# Editing a nanobody against a phosphate transport regulator

A histidine stands out among the charged side chains on a helical surface of this phosphate transport regulator from Gammaproteobacteria, its ring suited to both packing and hydrogen bonding. The binder modelled against this surface is a 120-residue nanobody.

Target sequence: MVVNFGIPEEMQEEFLHYVKRSLDAIHQAHRVIEEMDKLLETGFKGRELKLVNDMIQELDSIEDDTDQMQIKLRKMLYTIESRYNPIDVMFLYKIIEWVGVLADQAQRVGSRIELMLARS

Starting nanobody: QVQLQESGGGLVQAGGSLRLSCAASGSYVIINEMGWYRQAPGKQRELVAAIETYGDTKYANSVKGRFTISRDNAANTVYLQMNSLKPEDTAVYYCNVVREPYSSNAEEYWGQGTQVTVSS

This is the structural model for those sequences.
Amino acid sequence: MVVNFGIPEEMQEEFLHYVKRSLDAIHQAHRVIEEMDKLLETGFKGRELKLVNDMIQELDSIEDDTDQMQIKLRKMLYTIESRYNPIDVMFLYKIIEWVGVLADQAQRVGSRIELMLARS
Amino acid sequence: QVQLQESGGGLVQAGGSLRLSCAASGSYVIINEMGWYRQAPGKQRELVAAIETYGDTKYANSVKGRFTISRDNAANTVYLQMNSLKPEDTAVYYCNVVREPYSSNAEEYWGQGTQVTVSS
């Protein structure tokens, strides 16, 4: 279901940053996959392996950011929630959660690749 | 740690076209904004165009409709397509990138510059 209601004005800037940073995680996971394809095609060269590992470390940093942003957004919502319809507040908490799940899944891609590389 | 490699400058006749490119090489990080500034002799450096990771653009009024900025996020590379060039576009063009980590200050990097000369 698509819910079409506005993000509270107090939260709009931080929510936009959170969404953009969560998209960064997905983007970085995609870059890791593409670089992994190159690594497999060219053999496991040290330079390419280092680059993939560095990208995964950056992906971990992005996910840490989104975790902090999620915590901040939940605190902001908690302080203003009494001024809004309770059902709308419930959907806002869910939207914040759903955006975070995307970043978490992106990080899990990186962690699985990192584990594969450690075993090889 | 972001290193910039610019290319595509040169001499062109008025009405002609050039395409500038700038790669953020060795880049395992997400670059938040990439763009081009220019500086003509005796003038201050001015923004030409900038593009954010997810597509938002801004242009100097003097180049709107003639210049198009784009980026390849996977390659961390920005392009400036310059059409209908005029002698007043003659300047050194500088690549500029901005990285905005959540928990630290924004980081800004500049290229060495590439000369664009438009003859009448």
């Amino acid at each position: 279901m698509v819910v079409n209601f506005g993000i509270p004005e107090e939260m709009q800037e931080e929510f936009l940053h959170y969404v953009k940073r969560s998209l960064d995680a997905i983007h970085q996971a995609h870059r890791v996959i593409e670089e992994m394809d190159k690594l497999l095609e060219t053999g496991f060269k040290g330079r390419e392996l280092k680059l993939v590992n560095d990208m995964i470390q950056e992906l971990d940093s992005i996910e840490d950011d989104t975790d902090q942003m999620q915590i901040k957004l939940r605190k902001m919502l908690y302080t203003i929630e009494s001024r809004y319809n309770p059902i709308d507040v419930m959907f806002l908490y869910k939207i914040i959660e759903w955006v975070g799940v995307l970043a978490d899944q992106a990080q899990r891609v990186g962690s699985r690749i990192e584990l594969m590389l450690a075993r090889s | 740690q972001v290193q910039l490699q610019e290319s595509g400058g040169g001499l062109v006749q008025a009405g002609g076209s050039l395409r500038l490119s700038c790669a953020a090489s060795g880049s395992y990080v997400i670059i938040n904004e990439m763009g081009w500034y220019r500086q003509a002799p005796g003038k201050q450096r001015e923004l030409v165009a900038a593009i954010e990771t997810y597509g938002d653009t801004k242009y100097a009024n003097s180049v709107k409709g003639r210049f198009t900025i784009s980026r390849d996020n996977a390659a961390n590379t920005v392009y400036l397509q310059m059409n209908s060039l005029k002698p007043e576009d003659t300047a050194v063009y500088y690549c500029n990138v901005v990285r905005e980590p959540y928990s630290s200050n924004a980081e800004e990097y500049w290229g060495q510059g590439t000369q664009v000369t438009v003859s009448s």

Structures and outcomes here are computed rather than measured, so every effect on binding is a prediction. Each design is compared with the parent, the best design so far. Residues are numbered sequentially along each chain, not by an antibody scheme.

## S27A, Y28H and Y54I

How does this design stack up against the parent on predicted binding? Far behind it.

In the parent's CDR1 loop, S27 makes a backbone hydrogen bond with target R31, and Y28 rests against target D54 and M55. In CDR2, Y54 packs against target L23 and hydrogen-bonds to D24. The edited nanobody has no reliable pose, and no single edit can be blamed.

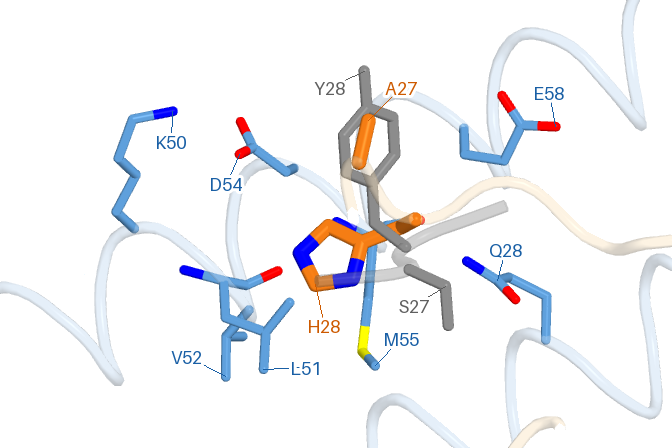
Binder edits Y28H and S27A overlaid on the parent's pose, with old side chains gray, new ones orange, and target residues including Q28, D54 and M55 blue. The close-ups each come from a single predicted structure, whose polar contacts are dashed; the text follows the consensus of the predictions, so the two can differ.

## S27Q, Y28R and Y54I

Do these edits do anything to modelled binding at all? Yes, they weaken it greatly.

Arginine at binder position 28 could in principle pair with target D54, but no dependable pose emerges. Losing both tyrosine rings may cost more than the new charge can repay.

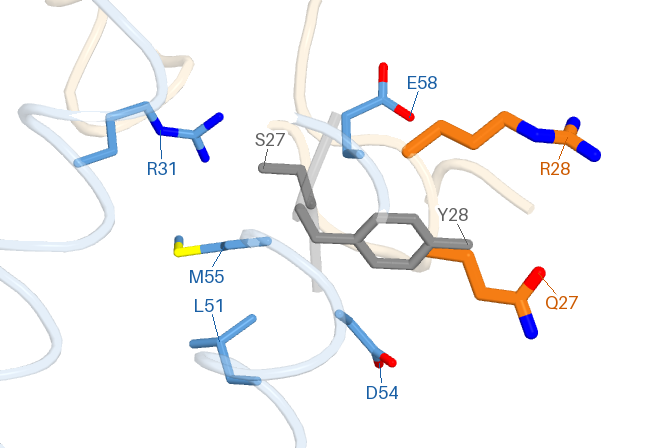
Y28R and S27Q on the parent's pose, with target R31, D54, M55 and E58.

## T53Y

What's the predicted binding outcome of T53Y? No meaningful shift.

The binder's threonine only grazes target D24, whereas tyrosine lies against target H27. Meanwhile, framework residue A74 loses its backbone hydrogen bond with target R31. Gain and loss may cancel, and the parent stays.

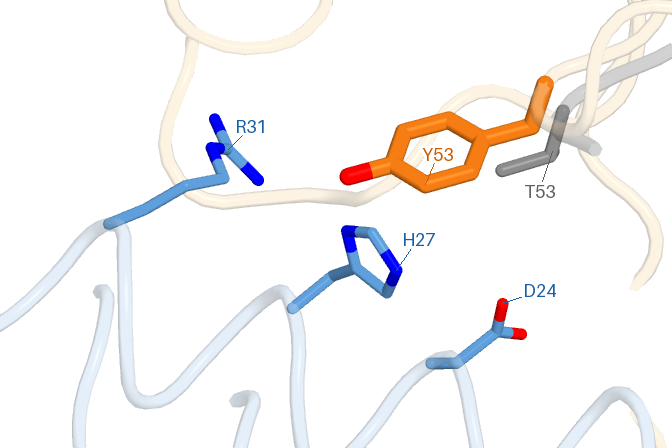
T53Y with target D24, H27 and R31.

## Y54L

In which direction should Y54L shift affinity? Downward; affinity is predicted to drop.

Leucine is hydrophobic but lacks the ring and hydroxyl that the binder's Y54 presents to target L23 and D24. The new pose is uncertain, but the result suggests that hydrophobicity alone is insufficient here.

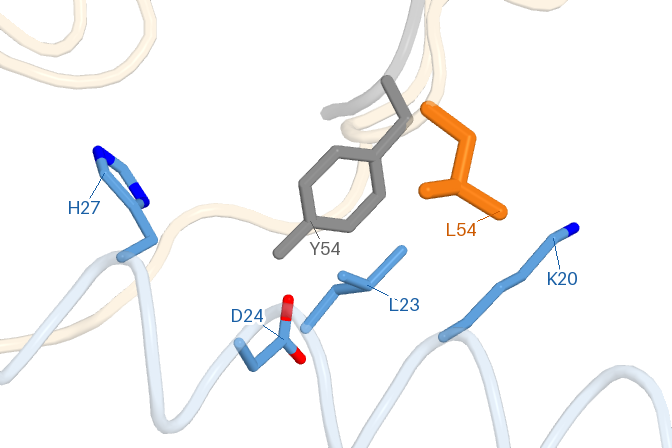
Y54L with target K20, L23, D24 and H27.

## Y54K

Is Y54K expected to compromise binding? Yes, predicted binding is compromised.

Lysine might seem a natural partner for target D24, yet no trustworthy pose supports that pairing. A flexible, charged chain probably substitutes poorly for a ring resting on target L23.

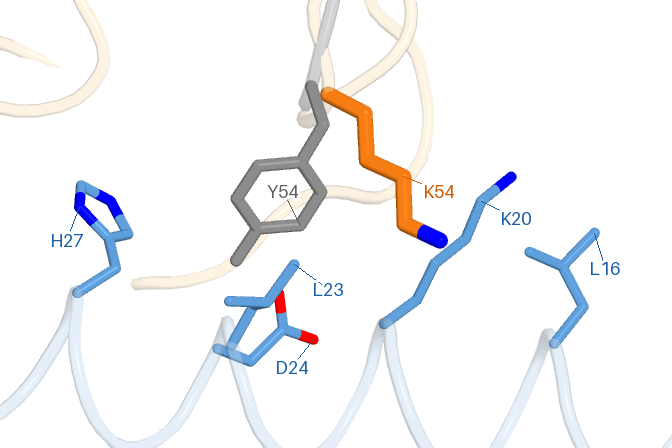
Y54K on the parent's pose, with target K20, L23 and D24.

## Y28F, I30F and N32A

Is this combination neutral as far as predicted binding goes? No, it's highly detrimental.

In the parent, Y28 lies against target D54 and M55, I30 meets target D24 and H27, and N32 just brushes D24. The design cannot be placed with confidence, so the contacts do not reveal which edit matters.

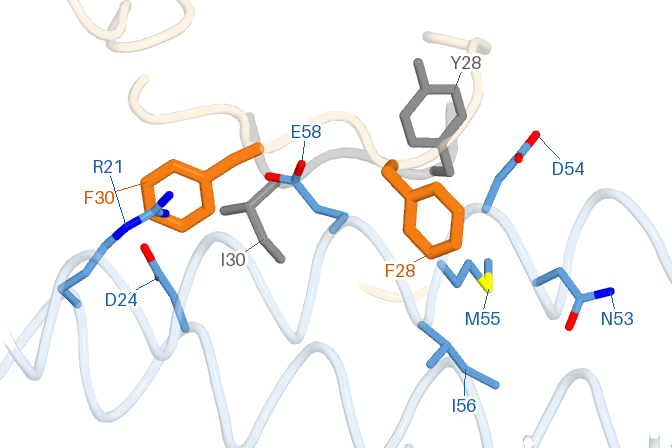
I30F and Y28F on the parent's pose, with target D24, D54, M55 and E58.

## S27N and Y54W

Where does this pair stand against the parent on computed binding? Behind it.

Both edits enlarge a binder side chain, one beside target R31 and the other beside L23 and D24. Tryptophan remains aromatic but lacks tyrosine's hydroxyl, which may matter. With two edits and an unsettled pose, the cause stays open.

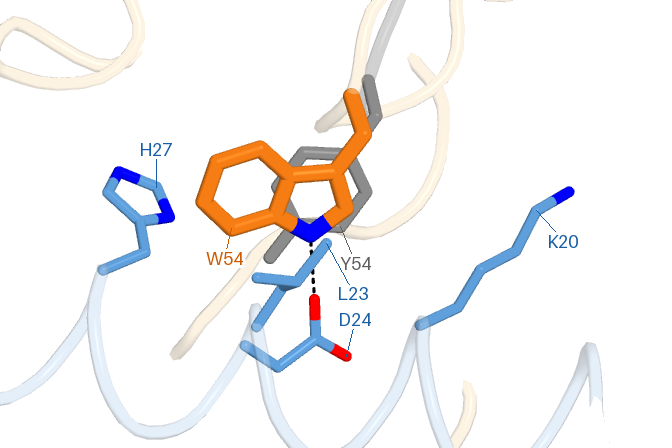
Y54W with target K20, L23, D24 and H27.

## Y28F and I30F

Do these two edits affect predicted binding at all? Yes, they strengthen it, and this design becomes the parent.

Binder F28 keeps the backbone hydrogen bond with target Q28 and the packing against D54 and M55. Binder F30 reaches beyond target D24 and H27 to Q28, E58 and I62, and adds a backbone hydrogen bond with E58. Elsewhere, binder Y102 gains a backbone hydrogen bond with target D65, while V29 stops packing against target E58. The larger side chain at position 30 plausibly fills more space, though neither edit is tested alone.

This design differs from the earlier triple only in keeping N32, so alanine there appears very costly.

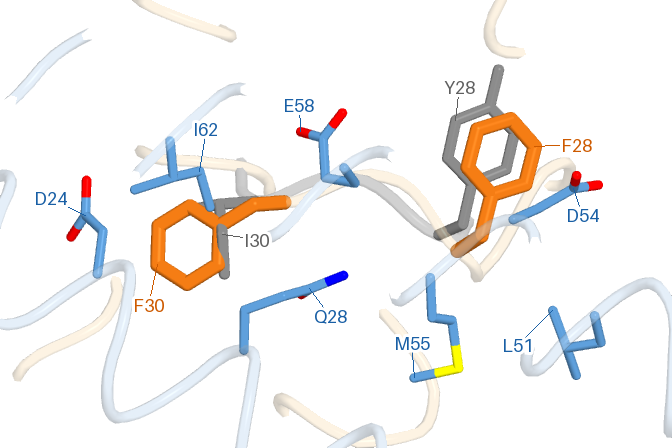
I30F and Y28F with target D24, Q28, D54, M55, E58 and I62.

## E100S

What's the computed binding outcome of E100S? A large improvement, which is carried forward.

In CDR3, glutamate makes only glancing contact with target R21, whereas serine hydrogen-bonds to it. A small, uncharged side chain may fit better here, and may also relieve repulsion from nearby target D65.

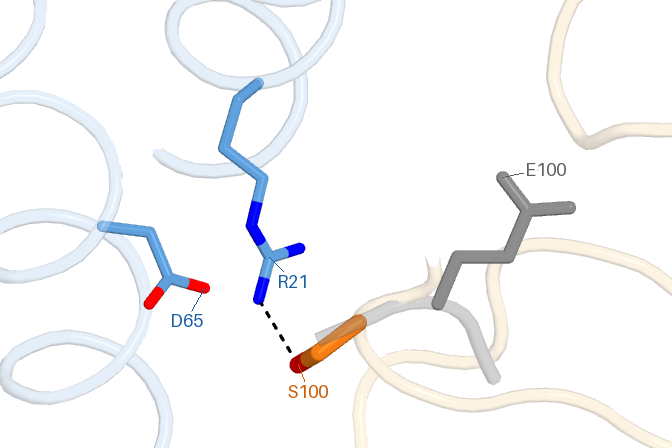
E100S with target R21 and D65.

## V29I, N32E and Y54P

Which way should these edits move affinity? Downward; a steep drop is predicted.

In this parent, V29 has a backbone hydrogen bond with target R31, and N32 hydrogen-bonds to target R21 and D24. Glutamate could repel D24, while proline removes the aromatic ring of binder Y54 and constrains the loop. Without a reliable pose, both explanations remain inferences.

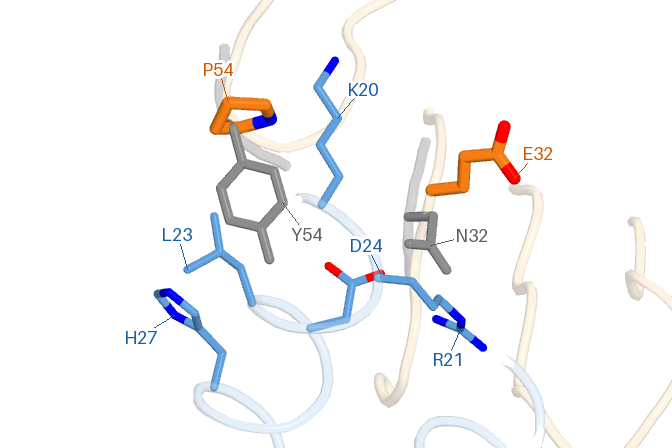
Y54P and N32E on the parent's pose, with target R21, L23 and D24.

## S27I and F28Y

Does this pair compromise modelled binding? Yes, severely.

No convincing pose remains to compare with the parent's contacts at target R31, Q28, D54 and M55. Tyrosine at binder position 28 is accommodated in the starting design, so suspicion falls on the branched, hydrophobic isoleucine near R31, although that edit is not isolated.

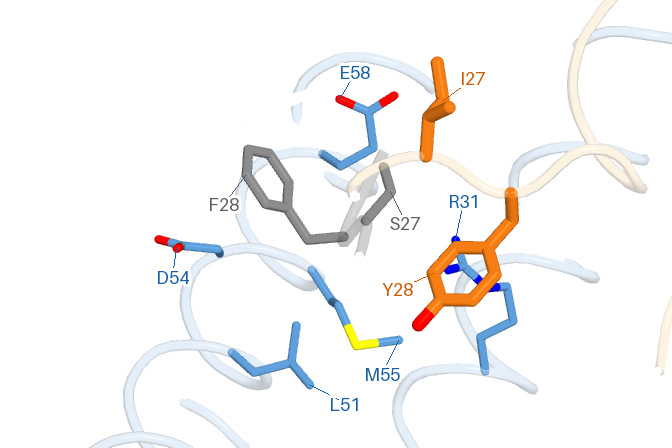
F28Y and S27I on the parent's pose, with target R31, D54 and M55.

## N32S, E52D and T53Y

Are these edits neutral for predicted binding? No, they're beneficial, and all three enter the parent.

Binder S32 preserves the hydrogen bonds to target R21 and D24, and D52 preserves the salt bridge with target K20. Binder Y53 adds packing against target H27, while Y54 gives up packing against D24 but still hydrogen-bonds to it. Shorter side chains may hold the same partners with less flexibility to lose. T53Y alone is neutral in an earlier parent, so the credit belongs to the combination.

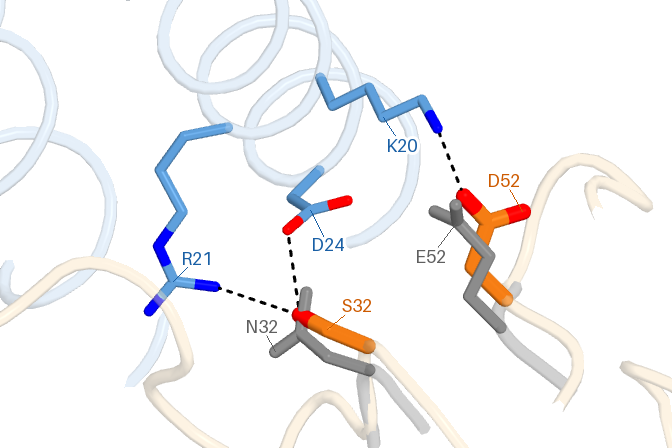
N32S and E52D with target K20, R21 and D24.

## Y54F

How does Y54F compare with the parent on predicted binding? It falls far behind.

The binder's Y54 nestles against target K20, L23 and H27, hydrogen-bonding to the backbone of K20, L23 and D24 and to the D24 side chain. Phenylalanine removes only the hydroxyl, yet the design has no well-defined pose. That strongly suggests the hydroxyl helps anchor CDR2.

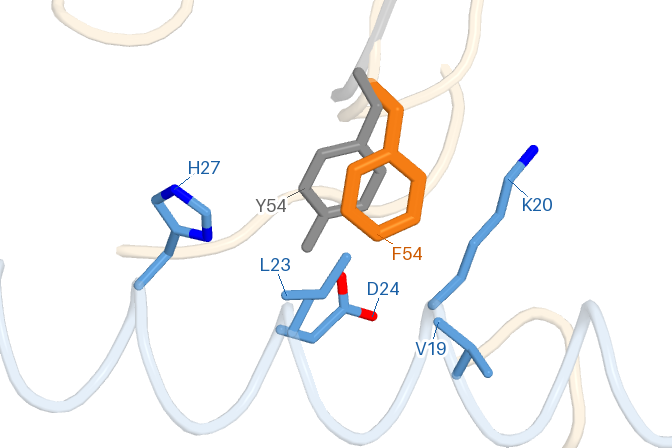
Y54F on the parent's pose, with target K20, L23, D24 and H27.

## F28Y, S32G and Y54S

Do these edits make any difference to computed binding? Yes, they weaken it.

Binder Y28 retains the contacts of F28, but G32 loses the hydrogen bonds to target R21 and D24, and S54 only skims target L23 and H27. Binder Y102 also loses its packing against target M69. The two smaller residues probably cannot reach their former partners well.

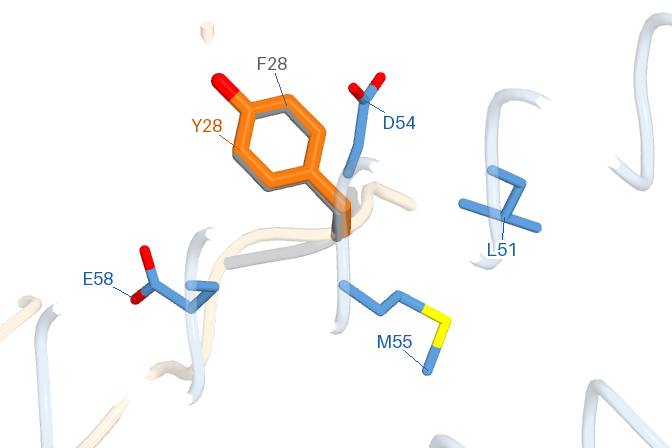
F28Y with target L51, D54, M55 and E58.

## F30Y, D52Y and Y102R

What binding outcome is predicted for this trio? A large reduction.

The edits add a hydroxyl to the binder ring lying against target D24, H27, Q28 and I62, remove an acid paired with target K20, and put a positive charge where Y102 meets target H17, R21 and M69. Any could hurt, and the pose is too uncertain to distinguish them.

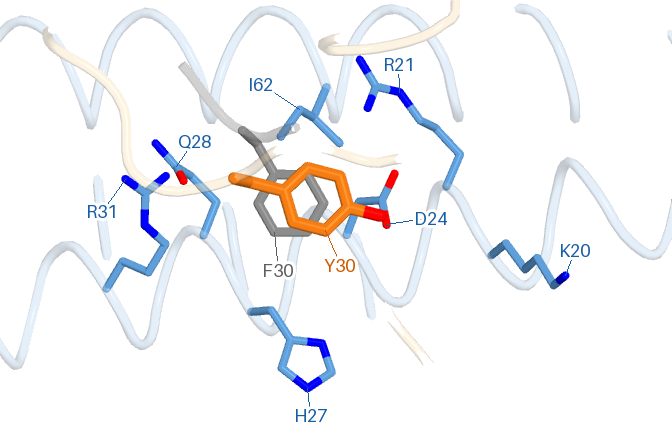
F30Y on the parent's pose, with target D24, H27, Q28 and I62.

## F28R and F30R

In which direction should these arginines shift affinity? Downward, and sharply, according to the prediction.

The parent's phenylalanines sit near target acids D24, D54 and E58, but also cover hydrophobic M55 and I62. The design finds no secure pose, suggesting that this patch rewards ring packing more than opposite charge.

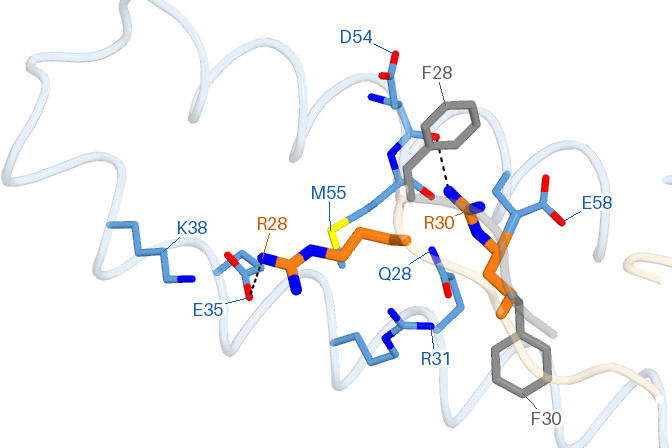
F30R and F28R with target Q28, R31, D54, M55 and E58.

## S27F, D56Y and R99Y

Are these edits predicted to compromise binding? Yes, by a wide margin.

In the parent, D56 forms a salt bridge with target K20, and R99 forms one with target E58. Tyrosine can replace neither charge, and F27 adds bulk beside target R31. Lost charge pairing is a plausible cause, but no credible pose shows it.

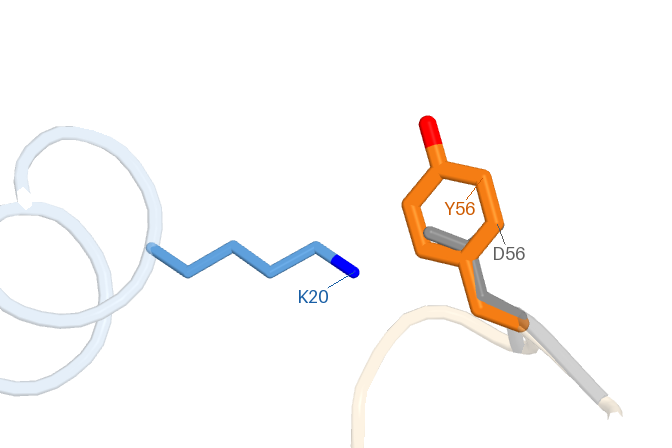
D56Y on the parent's pose, with target K20.

## F28Y, Y53A and S100K

Is this set neutral as far as modelled binding goes? No, it's detrimental.

Binder Y28 again matches the contacts of F28. However, A53 loses the packing against target H27, and binder Y54 no longer packs against target K20. Binder S100 only brushes target R21 and D65 in this parent, and lysine gains no firm contact. Reduced CDR2 packing may contribute, as may a positive charge near R21.

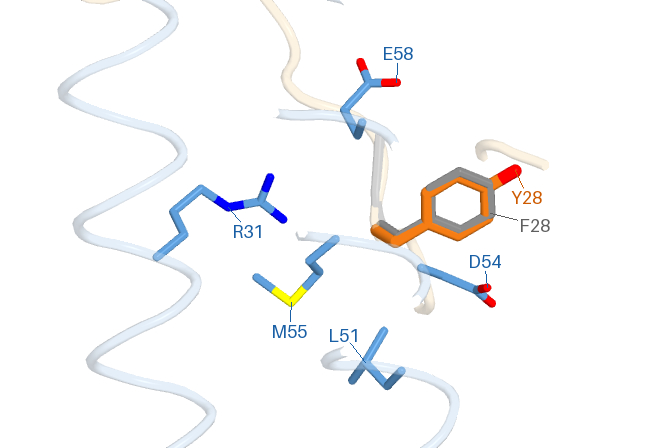
F28Y with target R31, L51, D54, M55 and E58.

## The final design and what the target favors

The best design overall is the one made by N32S, E52D and T53Y, which also inherits Y28F, I30F and E100S. Its interface is confidently modelled, and its predicted binding is far better than the starting nanobody's.

Final sequence: QVQLQESGGGLVQAGGSLRLSCAASGSFVFISEMGWYRQAPGKQRELVAAIDYYGDTKYANSVKGRFTISRDNAANTVYLQMNSLKPEDTAVYYCNVVRSPYSSNAEEYWGQGTQVTVSS

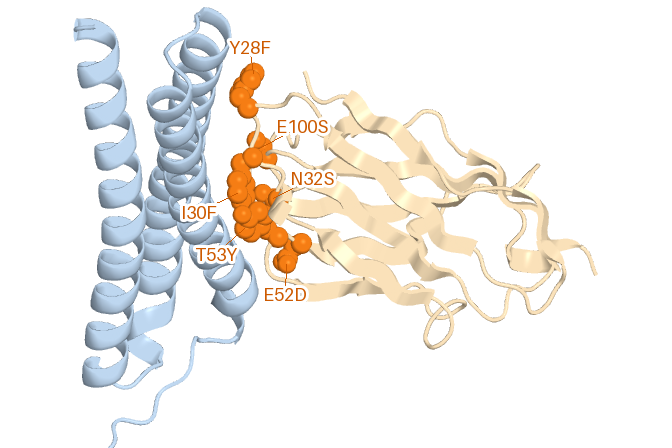
The final complex, with the target pale blue, the binder pale orange, and side chains that differ from the start as orange spheres.

The predictions favor aromatic packing surrounded by well-placed polar groups. The clearest preference is tyrosine at binder position 54, with both ring and hydroxyl engaging the target helix from K20 to H27. Phenylalanines at binder positions 28 and 30 cover target M55 and I62, while binder Y53 meets target H27 and Y102 meets target H17, R21 and M69.

Around these rings, the favored design has small, uncharged polar residues at binder positions 32 and 100 near target R21, acids at 52 and 56 for target K20, and arginine at 99 for target E58. It keeps S27 and V29 for backbone hydrogen bonds with target R31.

The predictions argue most directly against replacing binder Y54, putting alanine at 32 or keeping glutamate at 100. Bulk at 27, arginines at 28 and 30, and removal of the salt bridges also look unfavorable, though that evidence comes only from combined edits.